Student: The target is a Halobacterial output domain-containing protein from Halobacteria: MSQIQTVETESRSVSQAVIDAVAAVEGTPPTELTPPLYDVVDPEALENVFAGKASLGKVVFNYNSYEVSVEADGHVAVEDHAR

The starting binder is this nanobody: QVQLVESGGGLVQAGGSLRLSCAASGRLPSIPPMGWYRQAPGKQRELVAAITSNGVMLYGDFVKGRFTISRGNAKNTVYLQMNSLSVEDTAVYYCAALARASGSVSALDLENMDYWGQGTQVTVSS

Where do they meet?

Tutor: The site spans the target's G57–F61 strand, helical residues between V40 and F50, and adjoining loops, numbering each chain sequentially. In the binder's CDR2, M57 and Y59 pair backbone to backbone with that strand, while V56 and L58 rest against it. Framework D61 hydrogen-bonds to target S55, and CDR3's V105 meets target V49. All structures and binding changes here are computed, not measured.

Student: Is the N54Y+Y59R mutant predicted to be the better binder?

Tutor: No, it is predicted far worse than the start, our reference, with no reliable pose. CDR2's N54 only grazes target V40, whereas Y59 lies against target K58 and V60. Arginine may be repelled by that lysine, but the mutations aren't separated.

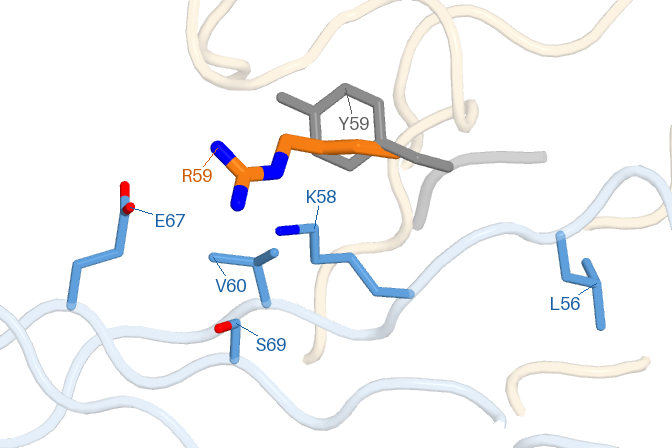
Y59R near target K58 and V60, with the old side chain gray, the new orange and target residues blue. Dashes in these pictures mark polar contacts in a single prediction; some don't hold up in repeat predictions, and the text doesn't count them.

Student: Would dropping L58K+V105E from the panel mean missing a better binder?

Tutor: No, predicted binding declines sharply, and no clear pose emerges. Binder L58 and V105 cover target V59 and V49 respectively, and charges probably suit those greasy surfaces poorly.

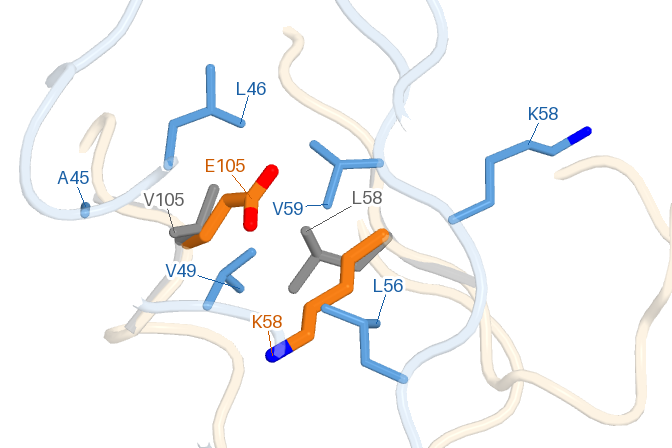
L58K+V105E laid onto the reference pose, near target V49 and V59.

Student: With M57F+E111Y, does the binder hold on any differently?

Tutor: Yes, it is predicted to lose much of its hold. M57 lies against target V60, while CDR3's E111 has no lasting contact. That casts suspicion on M57F, though the mutant has no trustworthy pose to inspect.

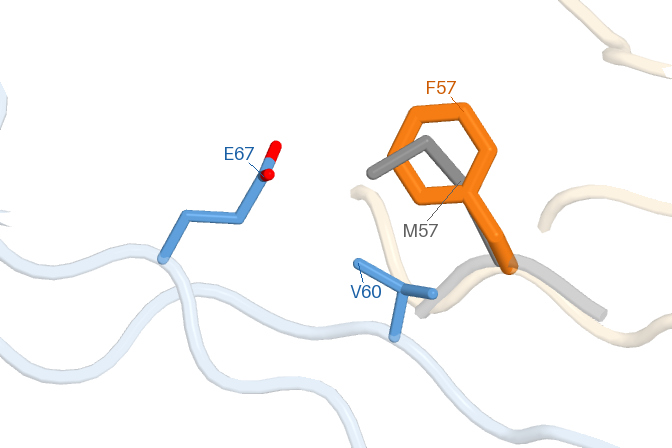
M57F near target V60 and E67.

Student: Would you expect V56A+Y59N to destabilise the complex?

Tutor: Yes, likely severely, leaving its placement uncertain. Both side chains shrink, which may strip nonpolar cover from target F61, K58 and V60.

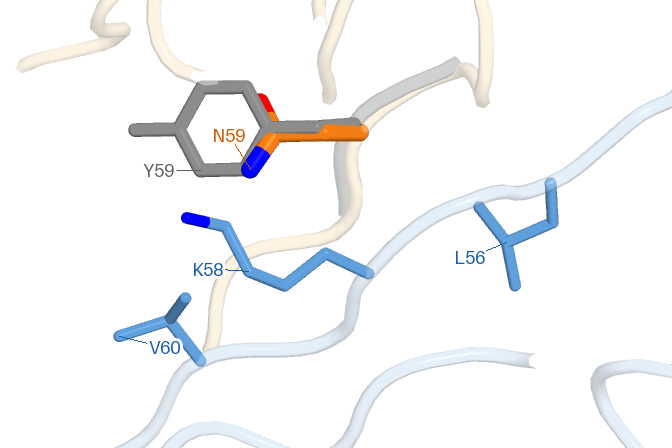
Y59N laid onto the reference pose, near target K58 and V60.

Student: Is M57D predicted to bind better?

Tutor: No, far worse, with no dependable pose. Aspartate could still offer backbone hydrogen bonds, but its short, charged side chain probably can't replace methionine against target V60.

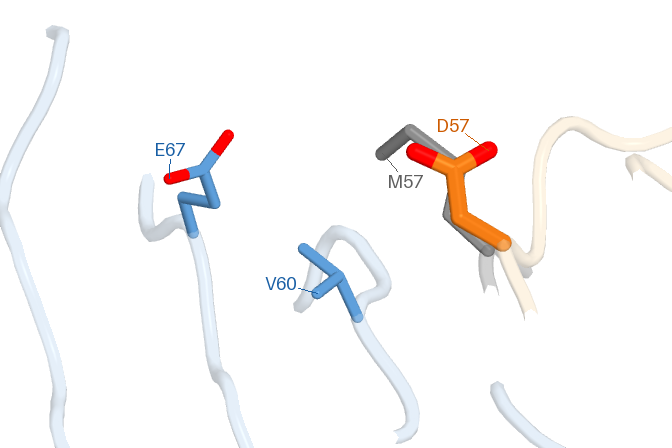
M57D beside target V60 and E67.

Student: I'm tempted to drop V56R. Would I miss a better binder?

Tutor: No, expected binding falls steeply, and the pose is unresolved. Valine sits against target F61, where a long, charged arginine may be hard to bury.

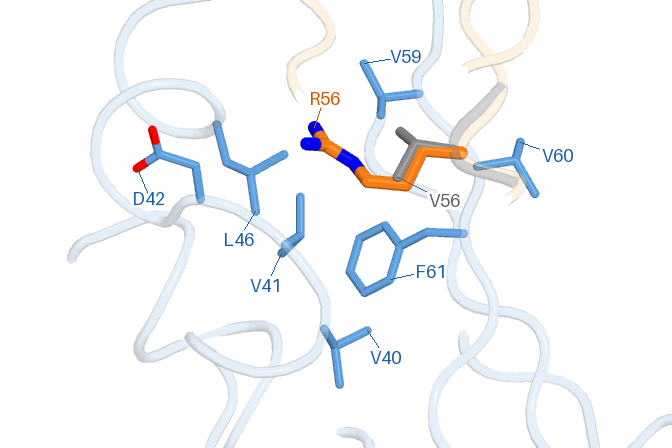
V56R laid onto the reference pose, near target V41 and F61.

Student: Does swapping in M57T change the hold?

Tutor: Yes, the modelled hold is far weaker, without a settled pose. Threonine generally suits strands, but may be too short and polar to cover target V60.

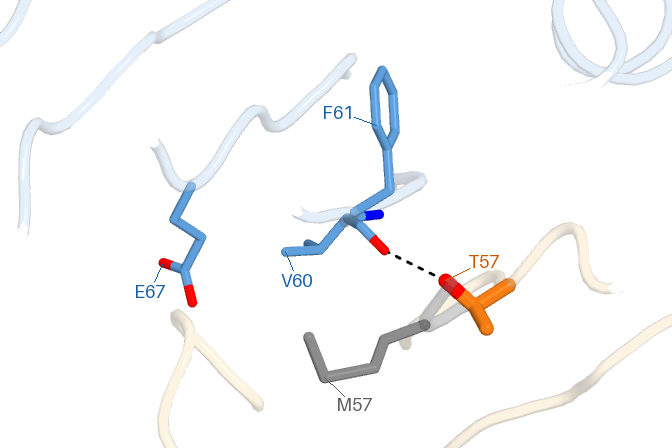
M57T near target V60 and F61.

Student: Should V56P+L58Q destabilise the complex?

Tutor: Yes, likely by a lot, and no credible pose remains. The original residues touch target F61 and V59. Proline may distort the paired strand, while glutamine brings polarity to a greasy contact.

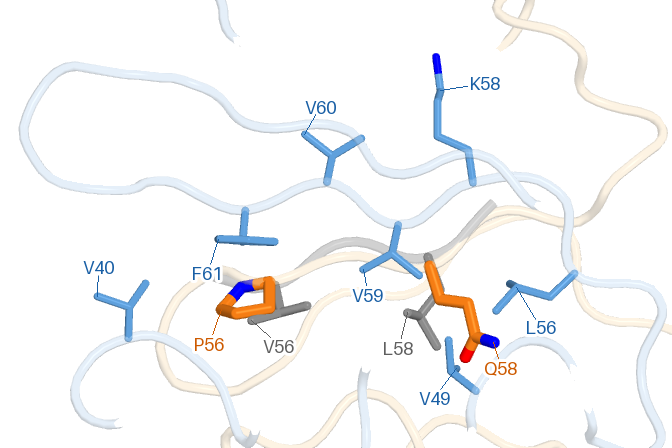
V56P+L58Q laid onto the reference pose, near target V59 and F61.

Student: Is M57A+E111Y predicted to be better?

Tutor: No, far worse, with its placement uncertain. Alanine probably can't reach across target V60 as methionine does, though E111Y's share is unknown.

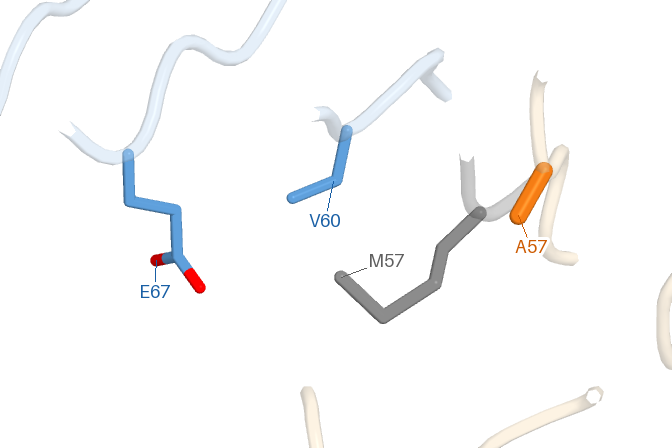
M57A near target V60 and E67.

Student: Would leaving out S106Y mean missing a better binder?

Tutor: Yes, keep it; it is predicted to bind better and becomes the reference. This CDR3 serine has no stable contact, whereas tyrosine reaches A45 on the target's helix, plausibly burying more surface. Binder L58 also picks up target L56.

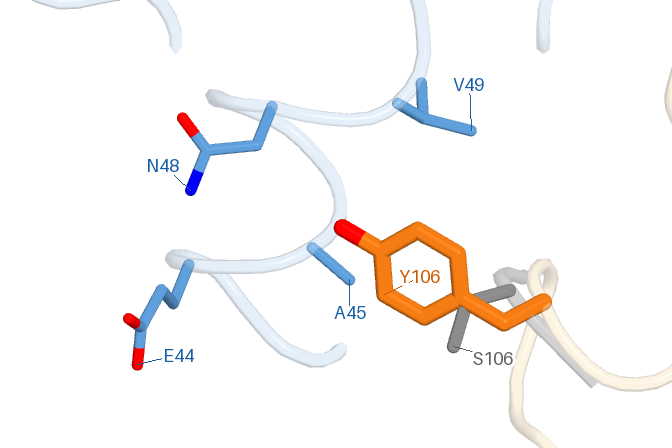
S106Y near target E44, A45 and N48.

Student: Does V56F+M57L alter the hold?

Tutor: Yes, the predicted hold weakens greatly. F56 touches target V41 as well as F61, and L57 keeps methionine's contacts with target V60, but binder L58 loses target V59. The altered shapes may disturb the strand's fit.

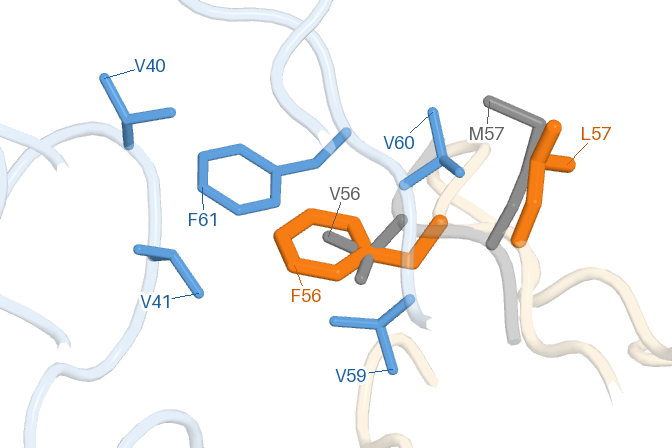
V56F+M57L near target V41, V60 and F61.

Student: Would you expect L110E to destabilise the complex?

Tutor: No, stability likely stays the same, and the reference stands. Neither side chain at this CDR3 position steadily touches the target.

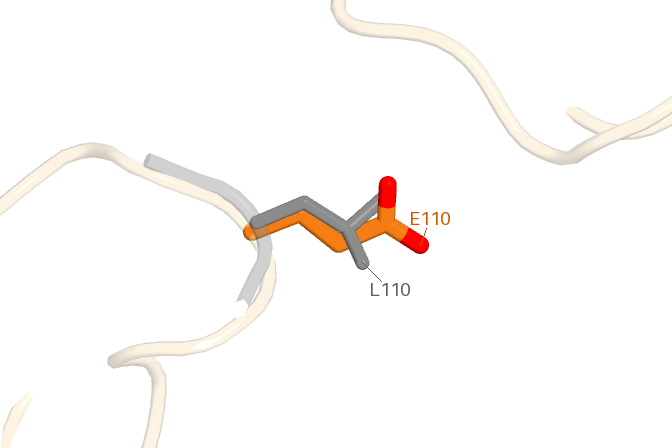
L110E, with no target residue close enough to draw.

Student: Is M57K predicted to improve binding?

Tutor: No, it is predicted worse. The backbone bond to target V60 survives, but the packing there goes, suggesting that methionine's nonpolar side chain matters in itself.

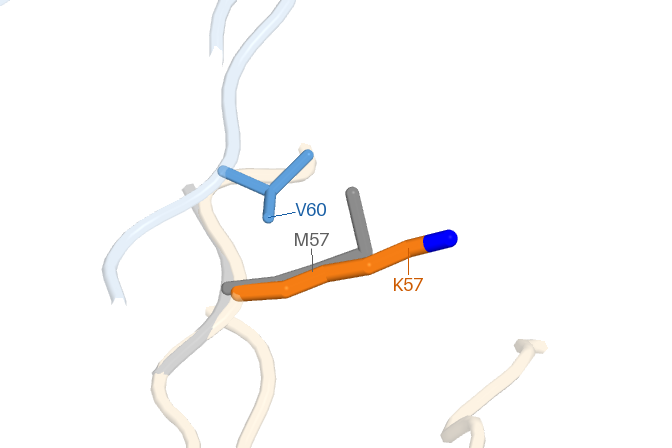
M57K beside target V60.

Student: If I drop Y59A+Y106K, do I miss a better binder?

Tutor: No, computed binding declines heavily, with no reliable pose. The mutant removes the rings lying against target K58, V60 and A45, probably weakening both strand and helix contacts.

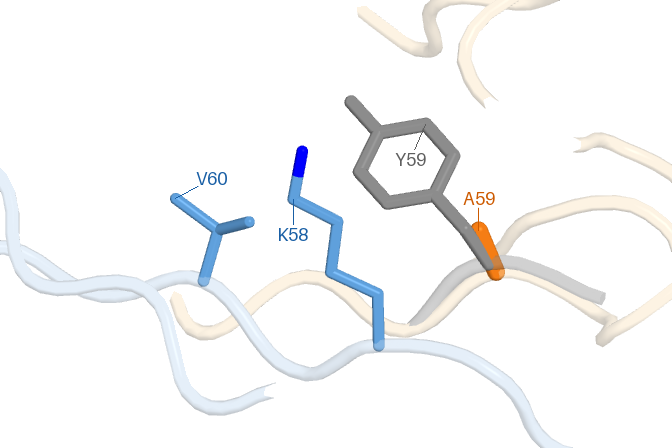
Y59A near target K58 and V60.

Student: With L58A+D109L, is the hold any different?

Tutor: Yes, it is predicted to hold on better, and becomes the reference. A58 keeps target L56 but loses V59. In CDR3, D109's salt bridge to target K53 gives way to a leucine brushing target V49. Binder V56 gains target V41 and binder S104 hydrogen-bonds to target D42, while Y59 stops resting on target K58. These mixed changes don't clearly explain the gain.

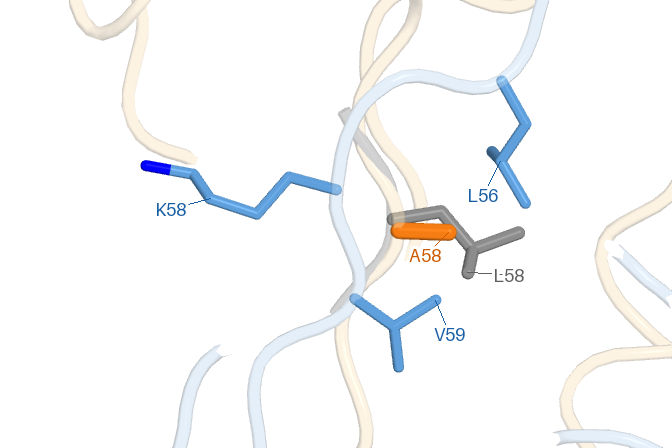
L58A near target L56 and V59.

Student: Would V56W be expected to destabilise the complex?

Tutor: Yes, likely severely. Tryptophan keeps target V41 and F61 and adds L46 and V59, yet binder S104 loses its bond to target D42. The bulk may displace neighbours, so touching more needn't mean fitting better.

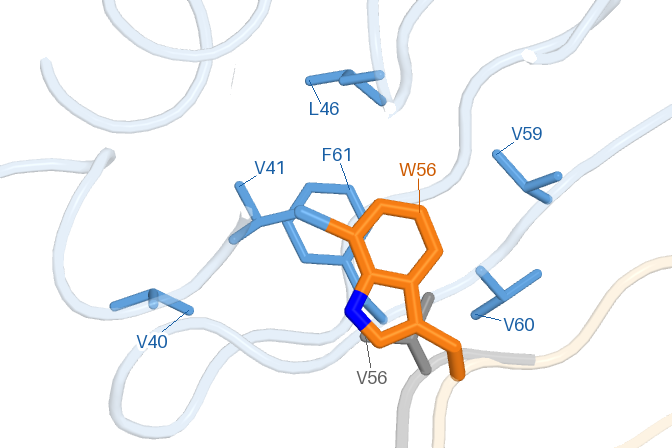
V56W among target V41, L46, V59 and F61.

Student: Is A58L+L98G predicted to be the better binder?

Tutor: Yes, predicted better, so it becomes the reference. Restored L58 touches target L56, as alanine does, and CDR3 position 98 has no lasting contact either way. Binder L109 now leans on target K53. Glycine might let the loop settle differently, but neither mutation is isolated.

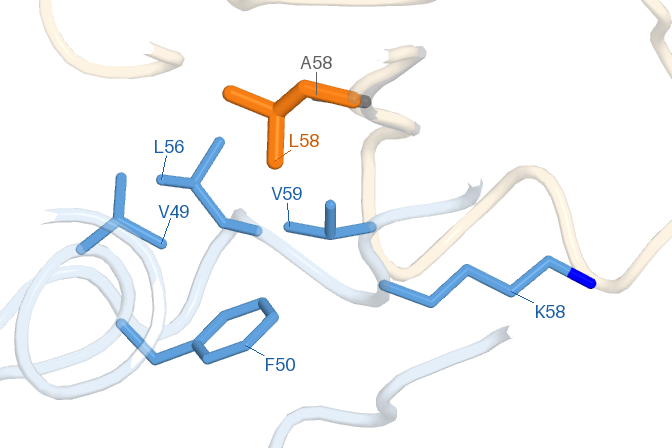
A58L near target F50, L56 and V59.

Student: I'm tempted to drop G103K+E111H. Would I miss a better binder?

Tutor: No, predicted binding is about the same, so the reference stays. CDR3's G103 only skims target D42, while lysine hydrogen-bonds to target Y38's backbone, and binder N54 to target V40's. Losing the salt bridge E111 now makes with target K53 may offset those gains.

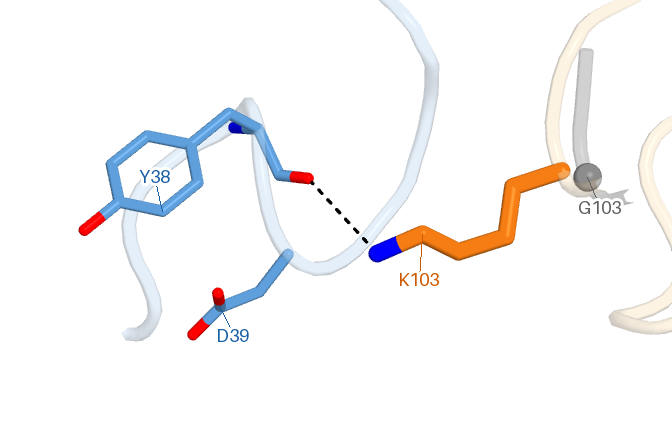
G103K near target Y38 and D39.

Student: Does swapping in L58Q+G103R change the hold?

Tutor: Yes, the modelled hold is far weaker. R103 bonds to the backbone of target Y38 and D39, and binder N54 to that of target V40. However, Q58 trades target L56 for V59, and L109 loses target K53. Lysine at 103 appears tolerated, so polar glutamine is the likelier cause.

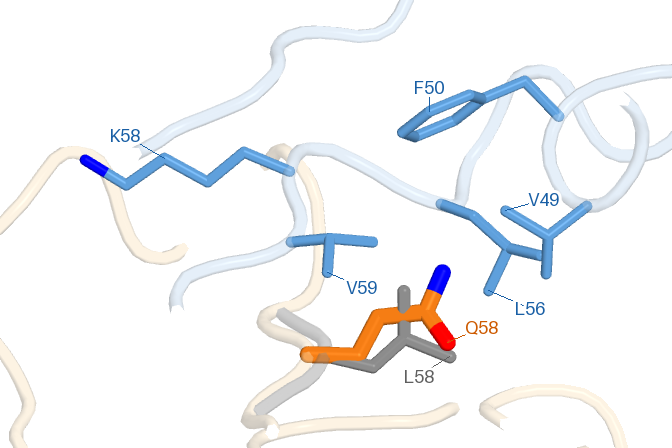
L58Q near target L56 and V59.

Student: Which design comes out best overall?

Tutor: The one carrying L98G+S106Y+D109L, predicted to bind far better than the start, with a confidently modelled interface: QVQLVESGGGLVQAGGSLRLSCAASGRLPSIPPMGWYRQAPGKQRELVAAITSNGVMLYGDFVKGRFTISRGNAKNTVYLQMNSLSVEDTAVYYCAAGARASGSVYALLLENMDYWGQGTQVTVSS

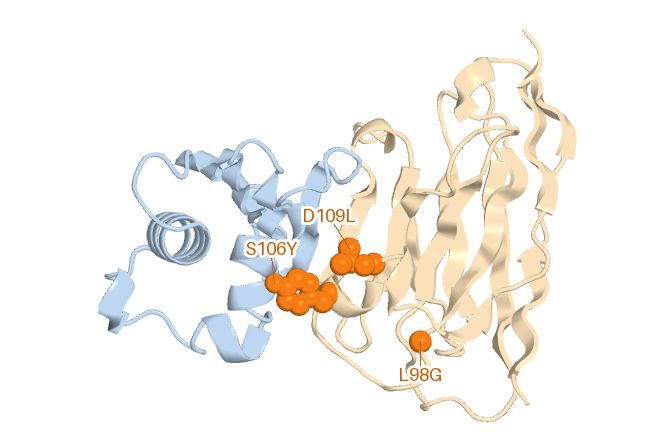
The final complex, with the target pale blue, the binder pale orange and side chains that differ from the start as orange spheres.

Student: So what does this target want from a binder?

Tutor: The predictions favor backbone pairing with the target's strand, supported by well-fitted CDR2 side chains: compact V56 against target V41 and F61, flexible, nonpolar M57 and aromatic Y59 over target V60, and nonpolar L58 against target L56. The evidence for 58 and 59 comes only from paired mutations. Framework L47 and D61 add contacts with target L56 and S55.

In CDR3, they favor covering the helix. Y106, the only gain isolated to one mutation, lies on target E44 and A45 and hydrogen-bonds to that glutamate, while hydrophobic V105 and L109 meet target V49. Polar S104 and acidic E111 complement target D42 and K53.

They argue against bulky or charged residues at binder position 56, replacing M57 or Y59, and polar residues at 58. Extra contacts elsewhere don't appear to make up for a poorer fit along the strand.